# Antibody Fv edits against a DUF721 domain-containing protein

Target, a DUF721 domain-containing protein from a Saprospirales bacterium: MFHKKYNDRKISEVLDEFIQKNKRIQIHHELKLIQDAWKSEMGDMINGYTSKFFIKHGKLEITLTSAPLRAELSMSKPKVIKLLNEKIGYHIIKEIVLR

Starting Fv, numbered sequentially along each chain: VH: DVKLVESGGGLVKLGGSLKLSCAASGFTFSDYAMSWVRQTPEKRLELVATILGKVDLKYHPDTMKGRFTISRDNAKNTLYLQMSSLKSEDTALYYCARGLNMMSWELDYWGQGTTLTVSS VL: DVVMTQTPLSLPVSLGDPASISCRSSQSLLLSNGIQLLHWYLQKPGQSPKLLIYKVSNRASGVPDKFSGSGSGTDFTLKISRVEAEDQGVYFCSQSAKLPQTFGGGTKLEIK

Modelled complex:
Amino acid sequence: MFHKKYNDRKISEVLDEFIQKNKRIQIHHELKLIQDAWKSEMGDMINGYTSKFFIKHGKLEITLTSAPLRAELSMSKPKVIKLLNEKIGYHIIKEIVLR
Amino acid sequence: DVKLVESGGGLVKLGGSLKLSCAASGFTFSDYAMSWVRQTPEKRLELVATILGKVDLKYHPDTMKGRFTISRDNAKNTLYLQMSSLKSEDTALYYCARGLNMMSWELDYWGQGTTLTVSS
Amino acid sequence: DVVMTQTPLSLPVSLGDPASISCRSSQSLLLSNGIQLLHWYLQKPGQSPKLLIYKVSNRASGVPDKFSGSGSGTDFTLKISRVEAEDQGVYFCSQSAKLPQTFGGGTKLEIK
């Protein structure tokens, strides 16, 4: 049954590629929504200090290049989460990490 | 018409405390960032504190930190500045000012100000 | 803190002439997203300050187009194409790119 073993490996590779592609599409779509909400809600100064977004399993990582701003925003995380999720219309963000 | 009216200024001794108020009208108060800015006797402008809308982010320059606290009551359309440990350099005209939007640091409308004089 | 330096400190101008005010910051006001948070305020005699120009070149609501702002990095300019009596007062530049927000020392514009 050499042929069956070879076919099972090929099918598994195709399913993995499909799953990974859909995960990348979903992540890209979620980041787009988050970035648009952030841009519209957080104002020019905070946006001017924002350099990177990353999300995994509802954990949003935001890179801020201002330490004083990072400190003050860290005290308002629940309100920021609420503001962004309400603007997006979905509960995408479960927690925020400011880096 | 946008209107900002500061009150609570006066003569206070060194080390004293005072709370300033700013009554806002003519706009949806909660939609706007708010700031306190002071003008010294030398006519220089200095940021005292800022509070952003909805996210309740408060900012105080290091020279104000621990002595001054900005706060707002959106139900009363009122901005506050609690001041303590007052120094002679705190003598100034204190303006209440409105940001362009909820997260803006540009200040489009300023009140007439309330004077604080700190005496020895 | 970012130091904002204005020149001139005093600007006597003939009625109807153009005026130009310079503002220099001790650090670049250019943010990573290309935004520059440099603003101009006018304090007329006996009045509180009022926003004139925000983000270098944007006129605030109700500000006539004779006022224009320009500049980049550390060097910024406010221009008034034709000075009128109601333009008298003290002009302040301000930056909000680096906390704390800071103001220039002011330029007093007077009709001579």

However plausible they look, all structures and binding effects here were computed, and none was measured.

## The loops around target M42 to G48

The first mutant combined VL N33F and VL L99K. N33 had only grazed target D44, N47 and G48, while L99 rested against target M45. Once these edits were introduced, the predicted interaction weakened sharply. The complex could not be modelled reliably. A charged lysine probably suited the greasy M45 side chain poorly, though the bulky phenylalanine may also have contributed.

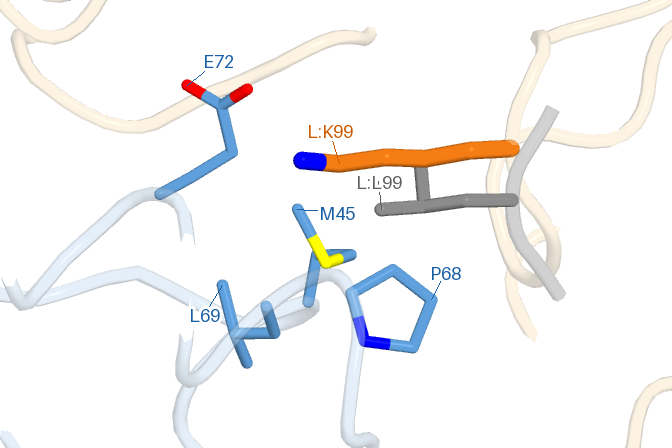
VL L99K near target M45, P68, L69 and E72, with the old side chain gray, the new one orange and target residues blue. These views use one predicted model apiece and draw its polar contacts as dashes; the text counts only contacts that most of the models share.

The binder was next altered by VH M103I and VL L37Q. M103, in CDR-H3, had lain against target M42 and G43, and L37 against target M45. The modelled grip was greatly loosened, and no trustworthy pose emerged. Glutamine put a polar amide in place of another hydrophobic partner of M45, and branched isoleucine may have fitted less well than flexible methionine.

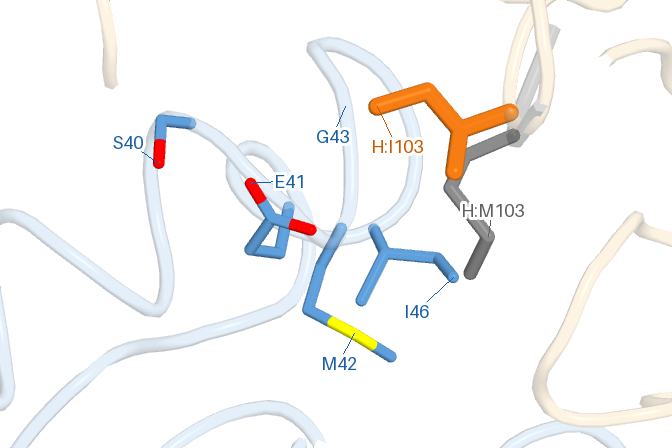
VH M103I with target S40 to G43 and I46.

## CDR-H2 together with CDR-H3

VH D56S was paired with VH M103F. D56 had pressed against target K79 and formed a salt bridge with it, while M103 covered target M42 and G43. For predicted binding, the pair was detrimental. The binder's placement was too uncertain to read contacts from. Serine could not supply the charge that complemented K79, and a rigid ring may have been awkward at 103.

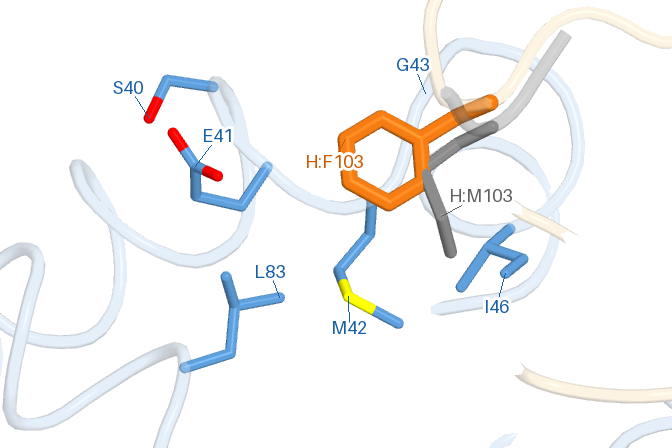
VH M103F with target S40 to G43, I46 and L83.

Another mutant carried VH L52F and VH M103Q. L52 had just brushed target I46, near the M42 and G43 surface occupied by M103. Against the parent, still the starting Fv, it lost on predicted affinity. Yet F52 settled against I46, Q103 lay along target E41 to G43 and hydrogen-bonded to the backbone of S40 and E41, and VH K54 reached target L83. These added contacts did not explain the loss. Partly burying an amide may have cost more than its hydrogen bonds repaid.

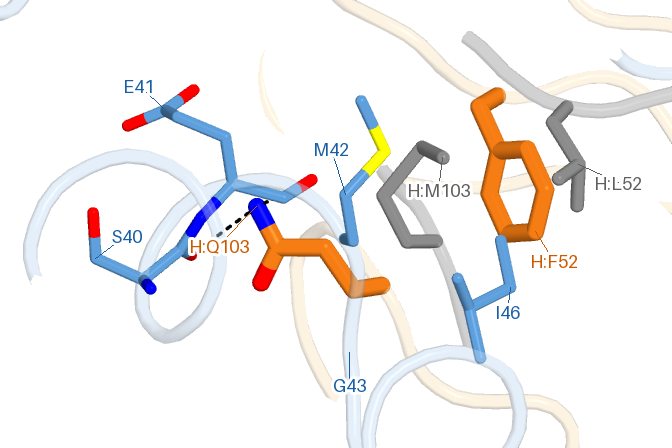
VH M103Q and VH L52F with target S40 to G43 and I46.

VH M103F returned with VH D56G, again replacing the partners of target M42, G43 and K79. With both edits in place, the computed interaction weakened severely, and the pose was again unreliable. This mutant differed from the D56S one only at 56, so glycine appeared more costly than serine there, perhaps because it loosened the loop as well as removing the charge.

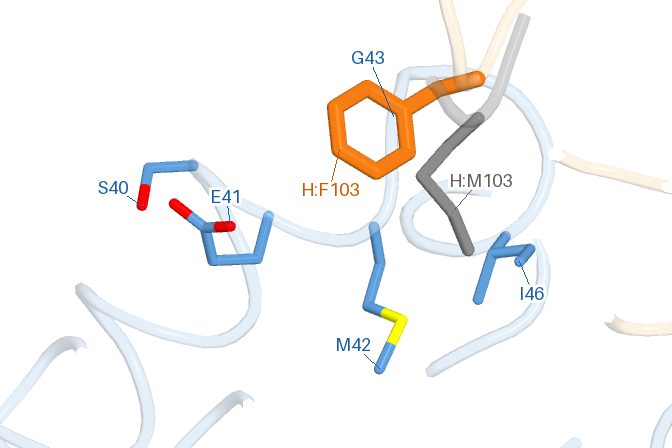
VH M103F beside target S40 to G43 and I46.

## The surfaces at target G48, Y49 and E72

The parent was then altered by VL S32K and VL K98L. S32 had hydrogen-bonded to the backbone of target G48, and K98 had made only glancing contact with target Y49. Its predicted hold was loosened. L98 did lean on Y49, but K32 merely skimmed target G48 and S51, without the hydrogen bond. That loss may have outweighed the new hydrophobic contact.

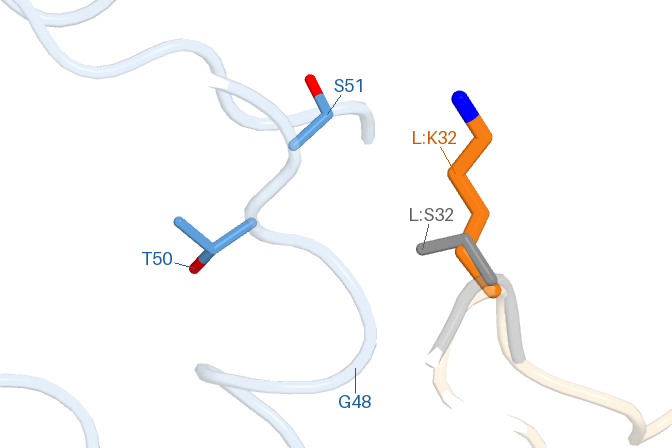
VL S32K with target G48, T50 and S51.

VH L57Y came with VL L37D. L57 had sat against target E72 and L73, and L37 against target M45. As far as modelled binding went, these edits were highly detrimental, leaving no dependable pose. Aspartate would have brought a negative charge next to nonpolar M45 and acidic target D44, echoing the polar L37Q mutant. Tyrosine may also have been too large at 57.

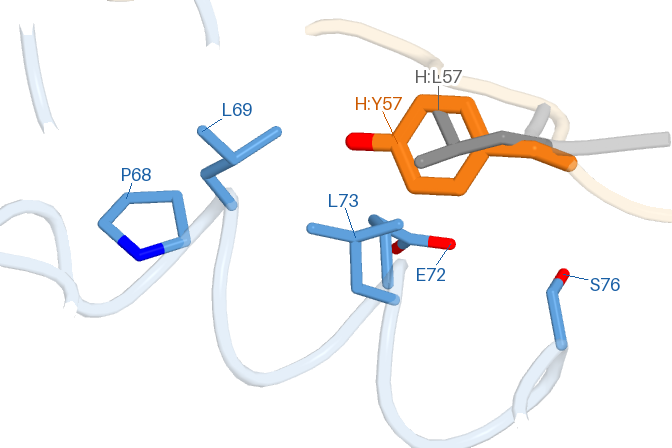
VH L57Y, laid onto the parent's pose, with target P68, L69, E72, L73 and S76.

The next mutant joined VH K58Y to VL S32L. K58 had been at the fringe of target E72, and S32 held the hydrogen bond to target G48. Against the parent, it won on predicted affinity and became the new parent. Y58 remained marginal, but L32 made a backbone-to-backbone hydrogen bond with G48 and nestled against target G48, Y49 and S51. VH K54 gained contact with target L83, while VH V55 left target K79. Leucine plausibly helped by covering more surface while keeping a bond to G48, which lysine had not done, although Y58 may have shared the credit.

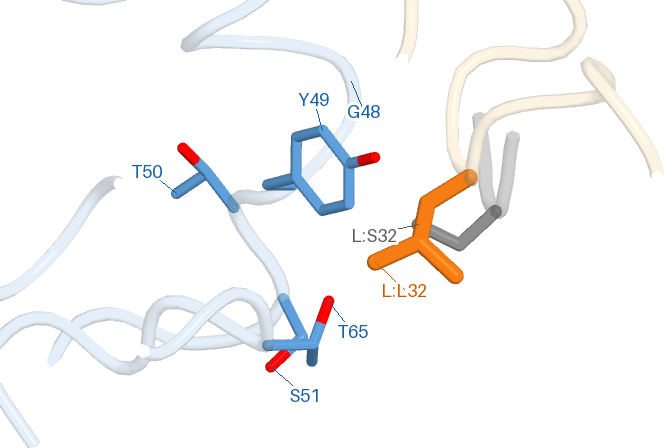
VL S32L with target G48 to S51 and T65.

## CDR-H1 and CDR-H2 with the light-chain loops

VH V55L was combined with VL K98Q. In this parent, V55 touched target M42 and V80 and made a backbone hydrogen bond to target S76, while K98 skirted target Y49. Once the edits were made, the predicted interaction weakened. L55 spread across target M42, K79, V80 and L83 but lacked the S76 bond, and Q98 stayed peripheral. The longer side chain may have pushed the loop's backbone away from the helix.

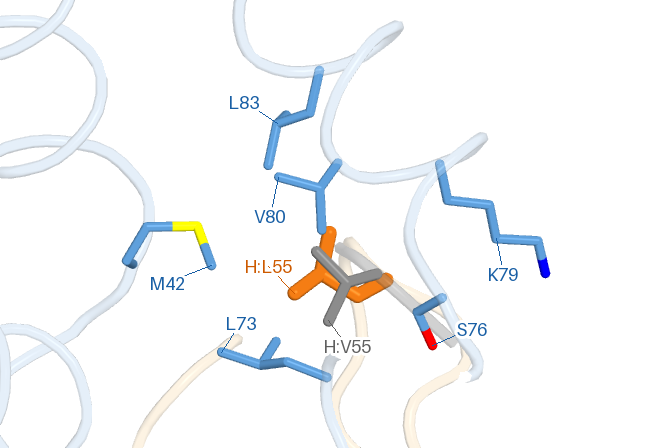
VH V55L with target M42, L73, S76, K79, V80 and L83.

The binder was separately altered by VH A33G and VL K98Q. A33 had no lasting contact with the target, and K98 lay at the edge of target Y49. The computed grip stayed about as it was, and the parent was retained. G33 made no steady contact either, Q98 still only brushed Y49, and VL L99 picked up target L69. Glutamine seemed tolerable at 98, which pointed toward V55L as the cause of the preceding loss.

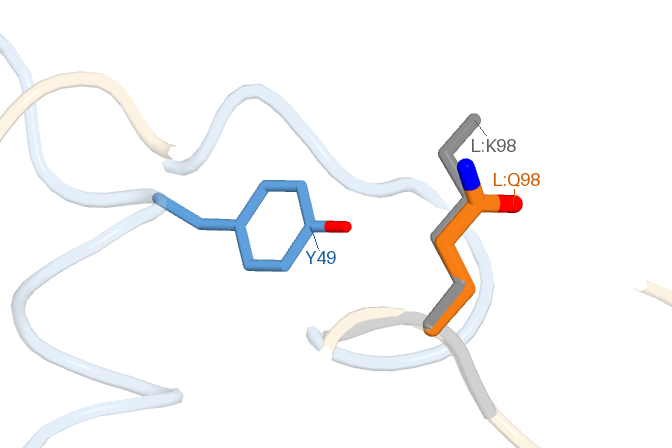
VL K98Q with target Y49.

VH Y58T and VL L32S revisited two positions edited earlier. Y58 had hovered near target E72, while L32 covered target G48, Y49 and S51. For predicted binding, the combination was detrimental. T58 was just as marginal, and S32 hydrogen-bonded to the G48 backbone without leucine's packing. VH V55 regained target K79 but lost its bond to target S76. This supported a role for leucine at 32, without separating it from tyrosine at 58.

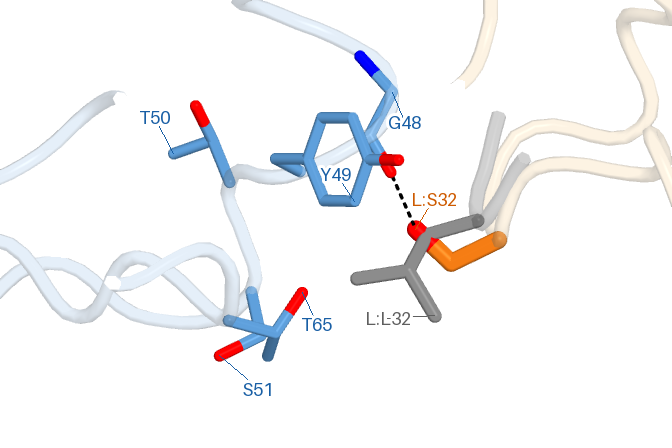
VL L32S with target G48 to S51 and T65.

VH F29I was then tried with VL K98Q. F29, in CDR-H1, had no persistent target contact, and K98 grazed target Y49. This mutant beat the parent on modelled affinity, and both edits were carried forward. Neither new side chain engaged the target more than the old one. VH D56, however, gained a backbone hydrogen bond to target S76, while VH L57 lost target L73. Since the other K98Q mutants had not improved, I29 may have acted indirectly by reshaping the neighbouring loops.

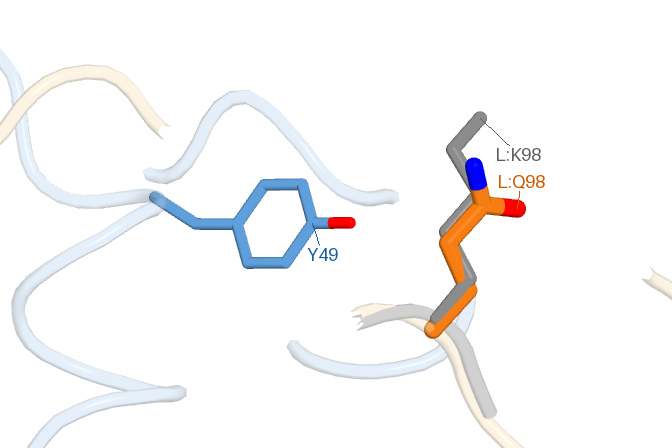
VL K98Q beside target Y49.

## Within CDR-H3

VH M102S and VH L107P replaced two residues that had no steady contact with the target. With them introduced, the predicted interaction strengthened, and this mutant became the parent. S102 and P107 also stayed clear of the target, but VH E106 no longer sat close to the like-charged target D44. VL N33 gained a hydrogen bond to the D44 backbone, VH L57 recovered target L73, and VH V55 lost target M42. A reshaped or stiffer CDR-H3 may have eased the repulsion, though neither edit was tested alone.

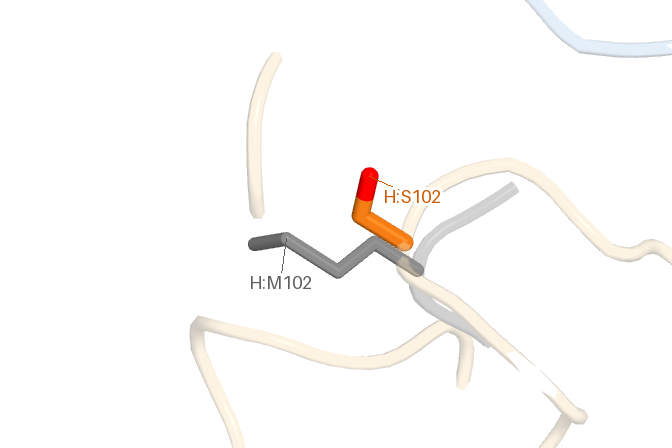
VH M102S, with no target residue close enough to be drawn.

## CDR-L1 and CDR-L3 along target D44 to Y49

The parent was altered by VL I35V and VL A97V. I35 had rested on target D44, and the backbone of A97 hydrogen-bonded to target Y49. The expected grip was greatly loosened. Both contacts survived with valine, and only the packing of VL L32 against target S51 disappeared, which hardly explained so large a drop. Branching at 97 or a shorter side chain at 35 may have upset the fit of the loops.

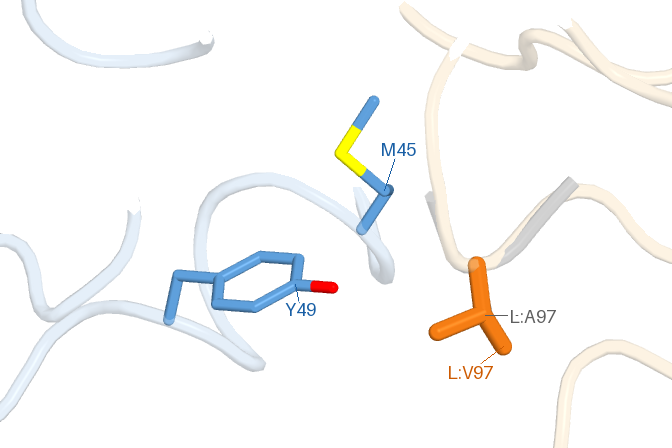
VL A97V with target M45 and Y49.

VL L31R was paired with VL S96G. L31 had lain over target G48 and Y49, and S96 had lightly touched target M45. As far as computed binding went, the edits were detrimental. R31 kept leucine's contacts and added a hydrogen bond to Y49, G96 remained marginal, and VL N33 gained target N47. The contacts did not account for the result. Partial burial of arginine's charge, or a floppier CDR-L3, was a possible cause.

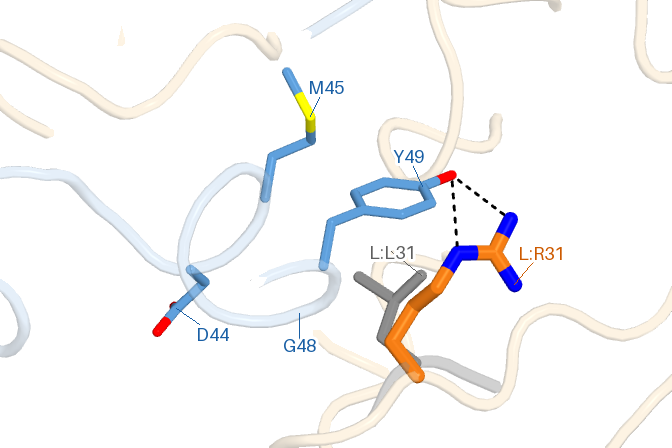
VL L31R with target D44, M45, G48 and Y49.

## The interface as a whole

The best design carried VH F29I, K58Y, M102S and L107P with VL S32L and K98Q. It was predicted to bind far better than the starting Fv, through a confidently modelled interface.

Its sequence: VH: DVKLVESGGGLVKLGGSLKLSCAASGFTISDYAMSWVRQTPEKRLELVATILGKVDLYYHPDTMKGRFTISRDNAKNTLYLQMSSLKSEDTALYYCARGLNSMSWEPDYWGQGTTLTVSS VL: DVVMTQTPLSLPVSLGDPASISCRSSQSLLLLNGIQLLHWYLQKPGQSPKLLIYKVSNRASGVPDKFSGSGSGTDFTLKISRVEAEDQGVYFCSQSAQLPQTFGGGTKLEIK

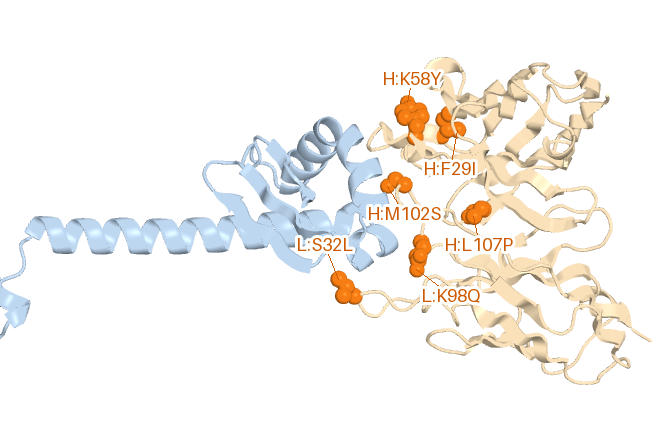
The whole final complex, with the target pale blue, the binder pale orange and side chains that differ from the start as orange spheres.

The predictions favored nonpolar cover for the target's methionines: VL L37, VL L99 and VH W105 on M45, and flexible VH M103 on M42. At target G48 and Y49, they favored leucines at VL 31 and 32, with backbone hydrogen bonds from VL L32 and small VL A97. Along the target helix from E72 to L83, they favored compact VH V55 bonded through its backbone to S76, VH L57 on E72 and L73, VH Y59 on E72 and VH K54 on L83. Opposite charges completed the interface, with VH D56 at target K79, VH K65 at target E72 and VL K55 at target D44, which VL N33 and I35 also held.

Because edits came in pairs, individual assignments remained inferences. The predictions argued against polar or charged side chains facing target M45, acids near target D44, replacing VH M103 or D56, and extra bulk at VH 55, VH 57 or VL 97. Added contacts did not reliably improve predicted binding, whereas some edits outside the contact surface accompanied gains, possibly by positioning the loops better.